# Side-chain replacements in a minibinder against an XRE family regulator

The target was an XRE family transcriptional regulator from Lactobacillus delbrueckii.

Target sequence: MIRQNSDVRAAIKASGLKQYEVATLMNVSASYLSQLLLQPLSEGHKKRIMAAIKQGESLKGEQE

Starting binder sequence: PSRRARRVLRALDEAERQVRAYAARTGDYLAASALRLLDKVRRFVEKHGYDRRELARLFDEVLMLVVGNEELGDIALEAYWRSI

Modelled complex:
């Protein structure tokens, strides 16, 4: 049961964010996010993670 | 209680209702544990009011308990996000 959510993990890596930074943006512990990514994600969970990634990308990059 | 504390209490009311409905439908004992942790959050807010840092810590216990359950996990996360 090792590789769940490869698309989400890839999105985090592509964003340049550390996993703990995504957790911070979600206001959850790094431990929680780590465990969550080992599970099949609900649509709601995936949307929240992707929103945090977009937020983090925006904060790191210059706004256009 | 403050407006923020009342917001947390309302979020907890909704979450407990949904967890109880889940328990009635499924018989899943995890729901009983989730309800106990939600009650721990409620008791904290009733005694100490709104404290974002402590709420995050207490809700982390709930979130970690139900992380492997899609439905209970969604309920807990929504309650947390409504609270903070």
């Amino acid at each position: 049961m090792i590789r769940q959510n490869s698309d989400v993990r890839a999105a985090i890596k592509a964003s340049g964010l550390k996993q703990y930074e995504v957790a911070t943006l979600m206001n959850v512990s790094a431990s929680y996010l780590s465990q969550l990514l080992l599970q099949p994600l609900s649509e709601g969970h995936k949307k929240r993670i992707m929103a945090a990634i977009k937020q983090g990308e925006s904060l790191k990059g210059e706004q256009e | 209680p403050s407006r923020r504390a009342r917001r947390v209490l309302r979020a907890l009311d909704e979450a407990e209702r949904q967890v109880r409905a889940y328990a009635a439908r499924t018989g899943d004992y995890l729901a009983a544990s989730a309800l106990r942790l939600l009650d721990k959050v409620r008791r904290f807010v009733e005694k100490h009011g709104y404290d974002r840092r402590e709420l995050a810590r207490l809700f982390d216990e709930v979130l970690m308990l139900v992380v492997g359950n899609e439905e209970l996990g969604d309920i807990a996360l929504e309650a947390y996000w409504r609270s903070i």

All structures and binding outcomes described here were computed rather than measured.

## Round 1: p.Leu77Met

When the binder underwent p.Leu77Met, its complex with the target was predicted to form more readily. In the binder's fourth helix, Leu77 had rested against target Arg48. Methionine kept that contact and also reached target Val28, Tyr32 and His45, probably because its longer, unbranched chain could bend between them. This variant became the baseline.

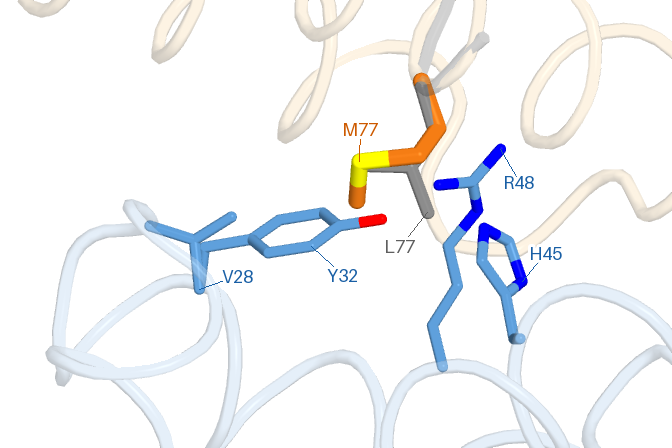
The p.Leu77Met replacement, with the old side chain gray, the new one orange, and target Val28, Tyr32, His45 and Arg48 blue. Each close-up shows one of several predicted models, with close polar atoms joined by dashes; the discussion ignores those that don't recur across predictions.

## Round 2: p.Leu63Ala

Following p.Leu63Ala, predicted binding was far weaker. Leu63, in the binder's third helix, had packed against target Tyr32, and the alanine variant could not be placed reliably. A methyl group was presumably too short to cover the aromatic ring, and leucine stayed.

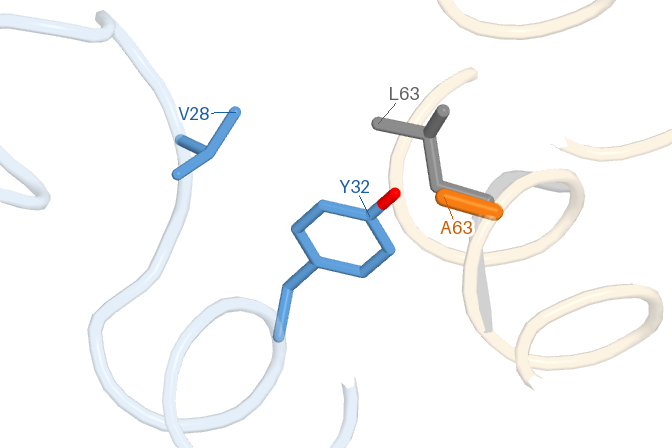
p.Leu63Ala laid onto the baseline's pose, beside target Val28 and Tyr32.

## Round 3: p.Arg52Lys + p.Met64Leu + p.Tyr80Phe

Versus the baseline, p.Arg52Lys + p.Met64Leu + p.Tyr80Phe was predicted to bind worse. Binder Arg52 had hydrogen-bonded to target Asn27, which lysine only grazed. Leu64 retained target Tyr32 but lost Gln35. Phe80 lay against target Asn27 and Val28 but, lacking tyrosine's hydroxyl, made no hydrogen bond to the Asn27 backbone. Any of these losses could have mattered, and the baseline stood.

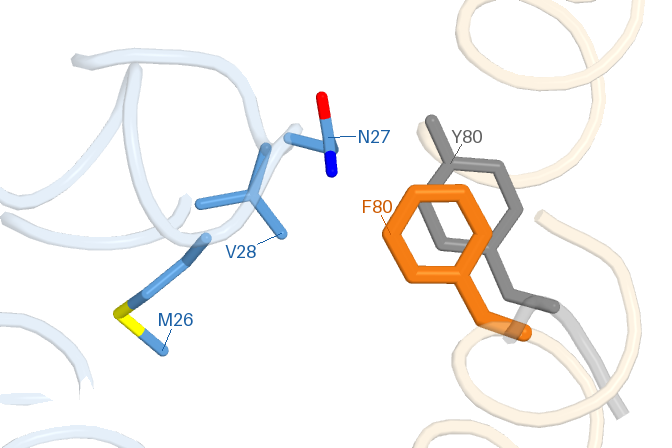
p.Tyr80Phe beside target Met26, Asn27 and Val28.

## Round 4: p.Glu70Pro

With p.Glu70Pro, the complex was expected to form more readily. Binder Glu70 had leaned on target Ser42, whereas proline only brushed Pro40 and Ser42, so contacts did not explain the gain. Proline often suits the start of a helix and may have steadied the fourth. It was carried forward.

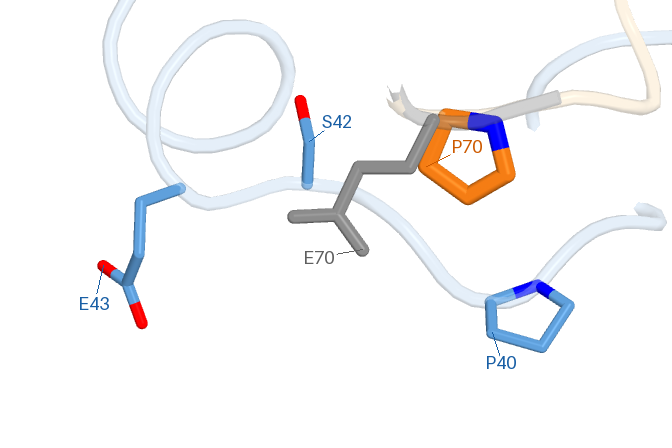
p.Glu70Pro near target Pro40, Ser42 and Glu43.

## Round 5: p.Asp74Met

After p.Asp74Met, modelled binding was much weaker. Asp74, in the binder's fourth helix, had hydrogen-bonded to target Ser42, and the variant had no dependable binding arrangement. Methionine was probably a poor substitute for a carboxylate facing a hydroxyl. Aspartate was retained.

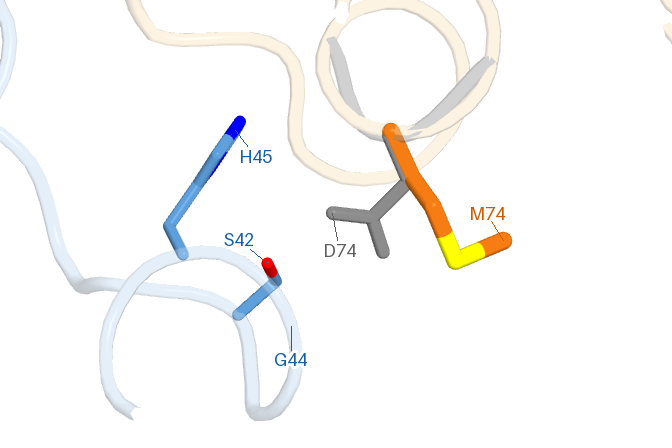
p.Asp74Met laid onto the baseline's pose, with target Ser42, Gly44 and His45.

## Round 6: p.Asp60Pro

Against the baseline, p.Asp60Pro was computed to bind far worse. Asp60, in the binder's third helix, had hydrogen-bonded to target Ser29, and no convincing complex emerged with proline. Its ring cannot supply that bond and may also have distorted the helix. The replacement was dropped.

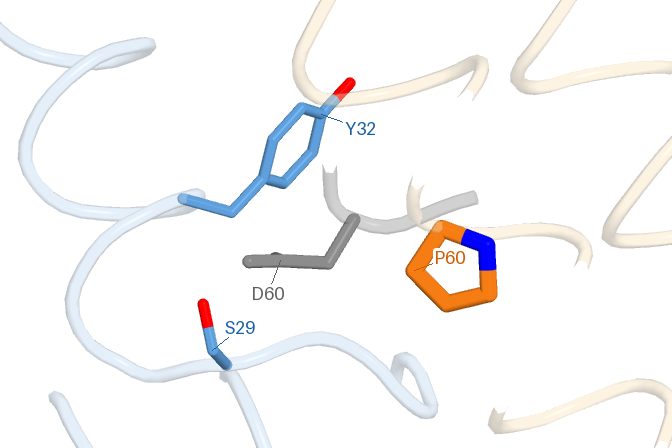
p.Asp60Pro beside target Ser29 and Tyr32.

## Round 7: p.Asp60Leu + p.Leu63Phe + p.Gly68Ser

When the binder underwent p.Asp60Leu + p.Leu63Phe + p.Gly68Ser, the complex was predicted to form far less readily, and its geometry was uncertain. Leucine could not reproduce the hydrogen bond to target Ser29, phenylalanine may have crowded target Tyr32, and serine replaced a flexible loop glycine that had skimmed target Gln39. These effects could not be separated, and none of the replacements was kept.

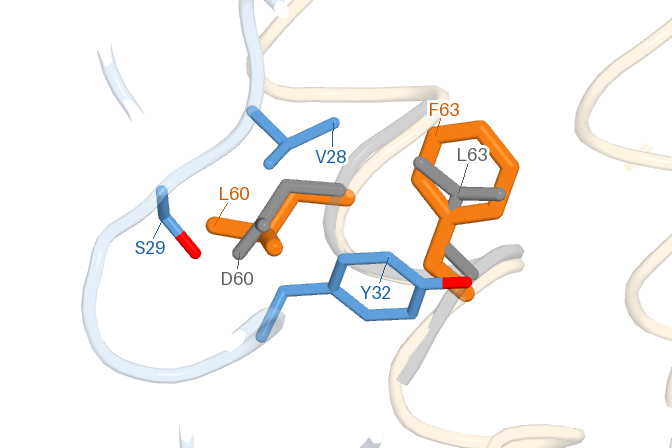
p.Asp60Leu + p.Leu63Phe laid onto the baseline's pose, with target Val28, Ser29 and Tyr32.

## Round 8: p.Tyr80Ile + p.Ile84Leu

Following p.Tyr80Ile + p.Ile84Leu, the design was expected to bind much more weakly. Both new side chains still met target Asn27, but the hydrogen bond to its backbone disappeared, and binder Val67 lost target Leu36. Binder Leu63 gained contact with target Val28, while binder Gly73 and Asp74 gained hydrogen bonds to target His45. These additions apparently did not compensate, and the pair was discarded.

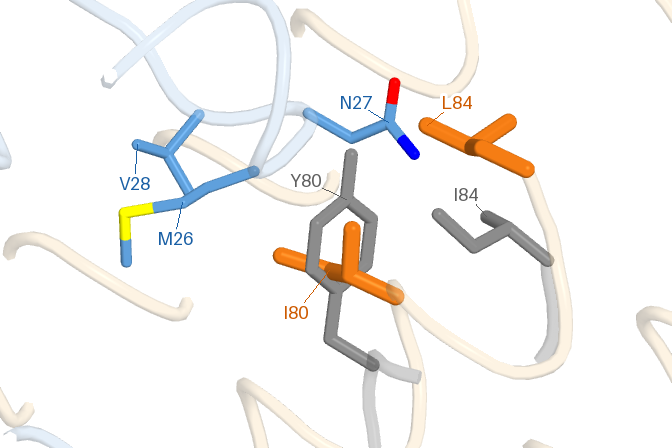
p.Tyr80Ile + p.Ile84Leu beside target Met26, Asn27 and Val28.

## Round 9: p.Met64Glu + p.Glu78Asp + p.Tyr80Arg

Relative to the baseline, p.Met64Glu + p.Glu78Asp + p.Tyr80Arg was predicted to bind far worse, with no trustworthy placement. It put charge where methionine had covered target Tyr32 and Gln35, shortened a side chain salt-bridged to target Arg48, and removed the tyrosine bonded to target Asn27. Each was a plausible cost, and the baseline remained.

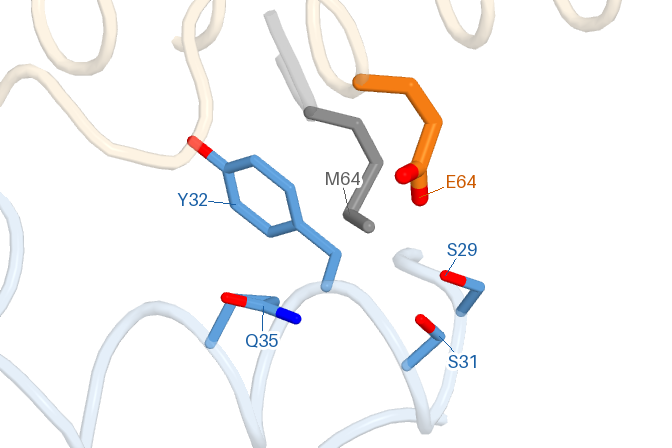
p.Met64Glu with target Ser29, Ser31, Tyr32 and Gln35.

## Round 10: p.Asp74Pro + p.Glu78Asp

With p.Asp74Pro + p.Glu78Asp, the modelled complex formed much less readily, and its structure was unresolved. Proline removed the carboxylate bonded to target Ser42 and may have kinked the binder's fourth helix, while the shorter Asp78 may have fallen short of target Arg48. Neither was retained.

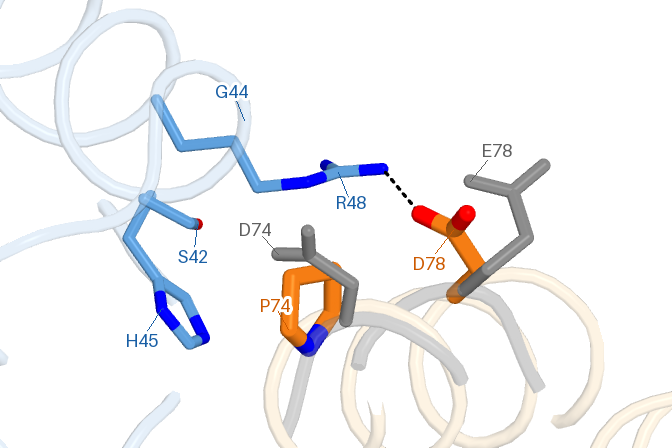
p.Asp74Pro + p.Glu78Asp with target Ser42, Gly44, His45 and Arg48.

## Round 11: p.Arg57Gln + p.Trp81Val + p.Ile84Asn

After p.Arg57Gln + p.Trp81Val + p.Ile84Asn, predicted binding was stronger. Binder position 57 made no lasting target contact before or after. Val81 only grazed target Arg48 and Asn84 only grazed target Asn27, where their predecessors had packed. Binder Tyr80 gained a hydrogen bond to target Asn27, while binder Met77 lost target Val28. The new bond may have helped, but the otherwise lighter contacts offered little explanation. All three replacements entered the baseline.

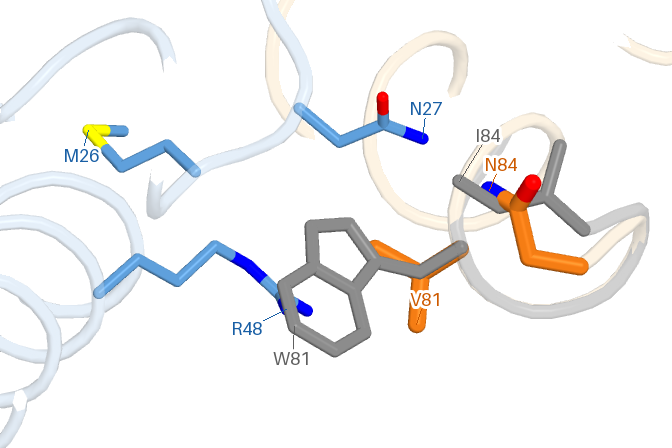
p.Trp81Val + p.Ile84Asn near target Met26, Asn27 and Arg48.

## Round 12: p.Val81Glu + p.Asn84Ile

Versus that baseline, p.Val81Glu + p.Asn84Ile was computed to bind better. Glu81, in the binder's fourth helix, lay against target Arg48 and formed a salt bridge with it, and binder Asp74 gained a bridge to the same arginine. The restored terminal isoleucine packed against target Asn27, although binder Tyr80 lost its recently added bond. Charge pairing was a likely contributor, but was not tested alone. Both replacements were kept.

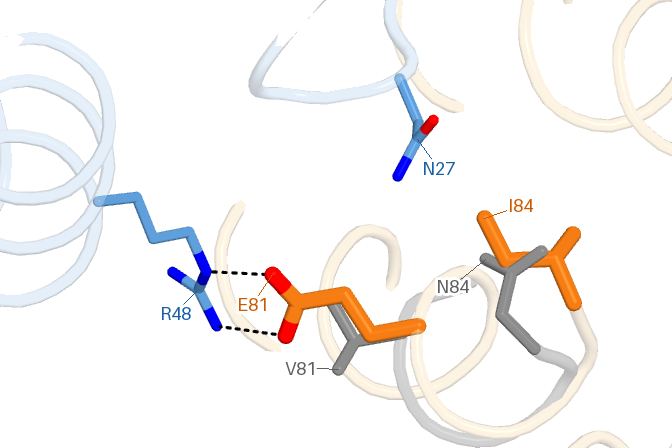
p.Val81Glu + p.Asn84Ile beside target Asn27 and Arg48.

## Round 13: p.Met64Trp + p.Tyr80Phe + p.Glu81Trp

When the binder underwent p.Met64Trp + p.Tyr80Phe + p.Glu81Trp, the complex was expected to form far less readily. Trp64 reached target Ser31 as well as Tyr32 and Gln35, and hydrogen bonds appeared elsewhere to target Gln39 and Gly44. However, the binder lost its salt bridges to target Arg48, its hydrogen bonds to target Ser29 and the Asn27 backbone, and Val67's contact with target Leu36. Aromatic bulk seemed a poor exchange for matched polar groups, and the set was rejected.

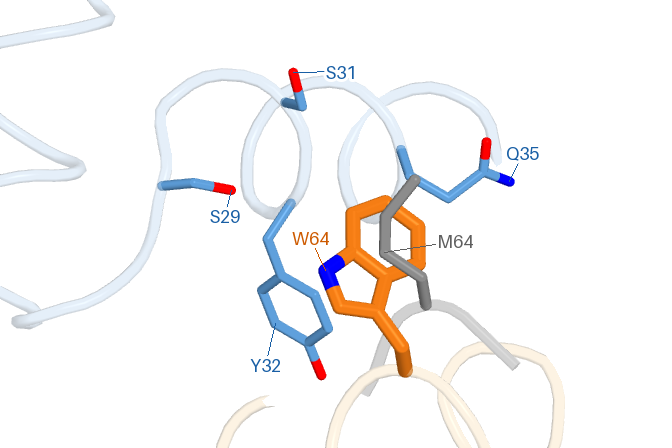
p.Met64Trp with target Ser29, Ser31, Tyr32 and Gln35.

## Round 14: p.Arg7Lys + p.Ala21Glu + p.Gly73Ser

Following p.Arg7Lys + p.Ala21Glu + p.Gly73Ser, modelled binding was weaker. Positions 7 and 21, in the binder's first helix, had no persistent target contact in either form. In the fourth helix, Gly73 had brushed target His45, whereas serine hydrogen-bonded to target Tyr32 and His45. Those added bonds did not account for the decline, and the baseline was unchanged.

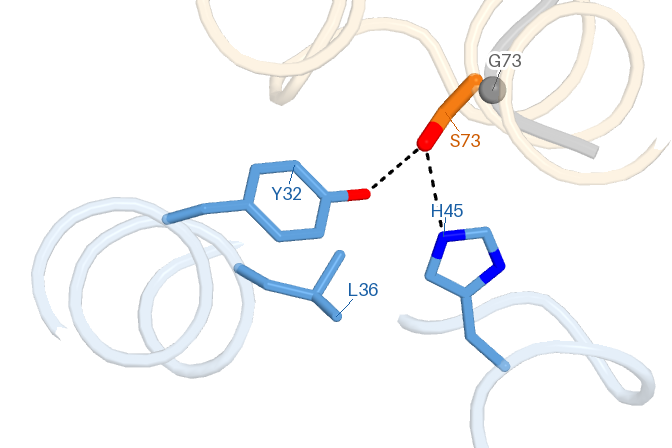
p.Gly73Ser among target Tyr32, Leu36 and His45.

## Round 15: p.Gly73Ser

Compared with the baseline, p.Gly73Ser alone was predicted to bind worse. Serine again bonded to target Tyr32 and His45, and the decline did not require the first-helix replacements. Crowding, or the cost of stripping water from the hydroxyl, may have outweighed the bonds. Glycine stayed.

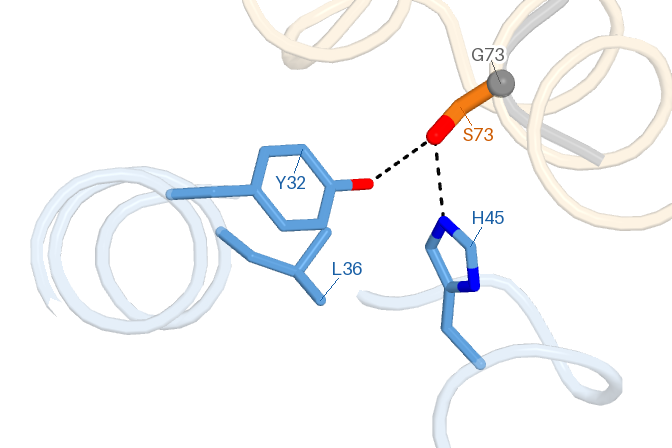
p.Gly73Ser alone, with target Tyr32, Leu36 and His45.

## Round 16: p.Leu63Asp + p.Ile84Thr

With p.Leu63Asp + p.Ile84Thr, the computed complex formed far less readily and had no reliable arrangement. Aspartate put a charge where leucine had covered target Tyr32, and threonine offered less nonpolar surface to target Asn27. Round 2 suggested that losing leucine could have sufficed. Both replacements were dropped.

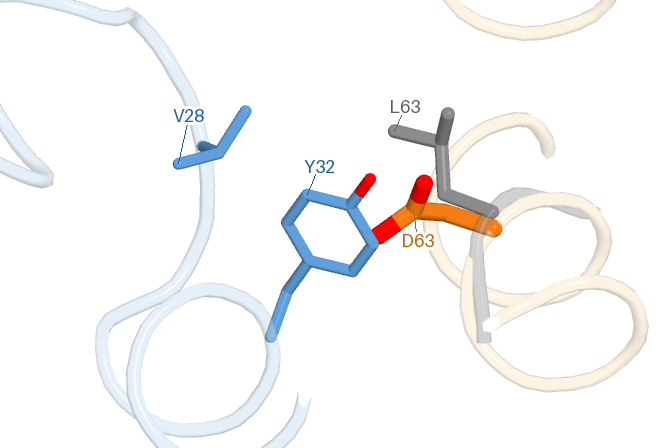
p.Leu63Asp laid onto the baseline's pose, beside target Val28 and Tyr32.

## Round 17: p.Pro70Leu + p.Met77Thr + p.Ile84Ser

After p.Pro70Leu + p.Met77Thr + p.Ile84Ser, predicted binding was much weaker, and the binder's position was uncertain. Threonine was probably too short to span target Val28, Tyr32, His45 and Arg48 as methionine had. The favorable proline and the isoleucine against target Asn27 were also removed, so the cause remained ambiguous. The baseline held.

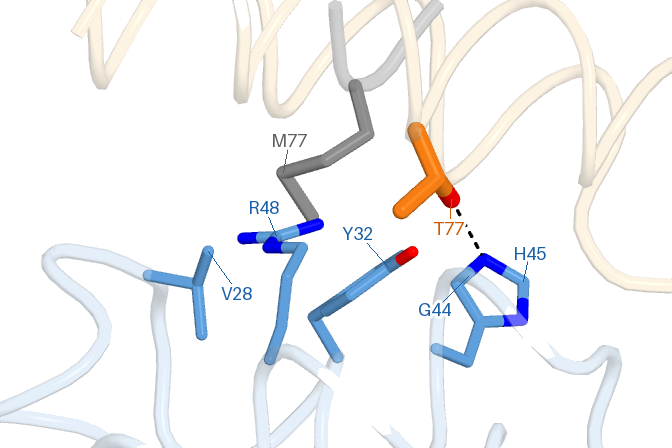
p.Met77Thr among target Val28, Tyr32, Gly44, His45 and Arg48.

## Round 18: p.Met64Tyr + p.Tyr80Thr

Against the baseline, p.Met64Tyr + p.Tyr80Thr was expected to bind far worse, and no credible complex emerged. A rigid ring may have fitted target Tyr32 and Gln35 less well than methionine, while threonine probably could not reach the backbone of target Asn27. Neither was adopted.

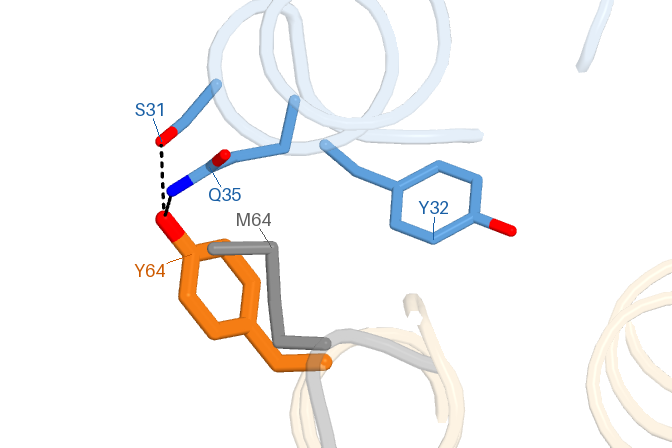
p.Met64Tyr beside target Ser31, Tyr32 and Gln35.

## Round 19: p.Met77Gln

When the binder underwent p.Met77Gln, the complex was predicted to form much less readily. Glutamine kept contact with target Arg48 but lost Val28, Tyr32 and His45. Because the two side chains are similar in length, this suggested that the site required nonpolar character as well as reach. Methionine was retained.

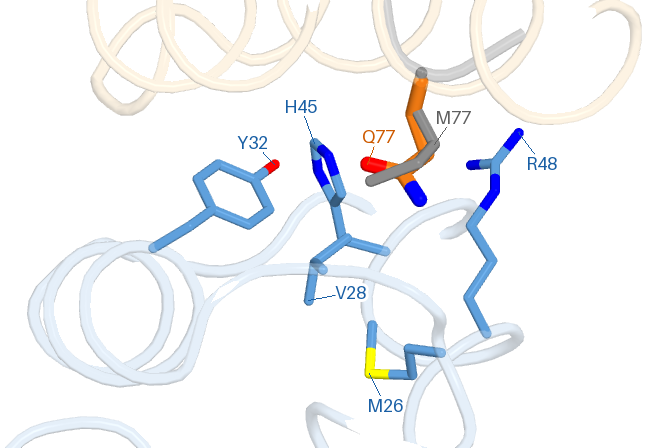
p.Met77Gln with target Met26, Val28, Tyr32, His45 and Arg48.

## The best design and what the predictions favored

The baseline from round 12 was best overall and was predicted to bind far better than the starting design. It differed by p.Arg57Gln + p.Glu70Pro + p.Leu77Met + p.Trp81Glu.

Final binder sequence: PSRRARRVLRALDEAERQVRAYAARTGDYLAASALRLLDKVRRFVEKHGYDRRELAQLFDEVLMLVVGNPELGDIAMEAYERSI

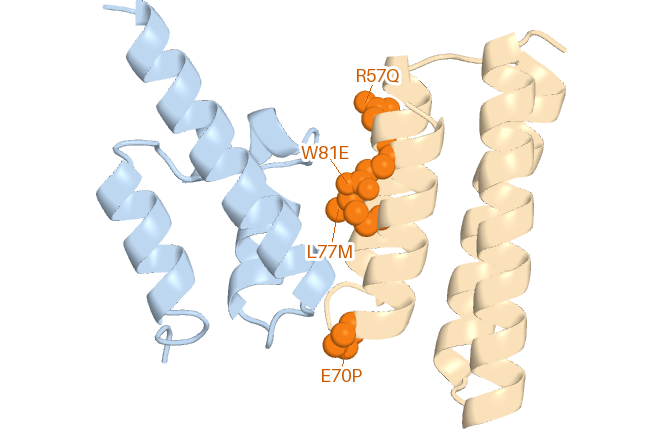
The whole final complex, with the target pale blue, the binder pale orange and side chains differing from the start as orange spheres.

The predictions favored nonpolar side chains around target Tyr32, supplied by binder Leu63, Met64, Val67 and Met77. Single replacements supported leucine at 63 and a long, flexible methionine at 77, whereas Met64 was only changed in combination and Val67 never was.

Around this patch, the preferred binder paired Asp60 with target Ser29, Asp74 with target Ser42 and Arg48, and Glu81 with target Arg48. Binder Tyr80 hydrogen-bonded to the backbone of target Asn27, with Ile84 packed alongside. Every variant lacking that tyrosine fared worse, although each carried other replacements. Proline was favored at binder position 70 and glycine at 73, despite their light contacts.

The predictions argued against shrinking the nonpolar side chains or making them polar, and against replacing the hydrogen-bonding aspartates with proline or hydrophobic residues. Less directly, they disfavored aromatic bulk at binder position 64. Extra hydrogen bonds, as serine at 73 showed, did not by themselves mean stronger predicted binding.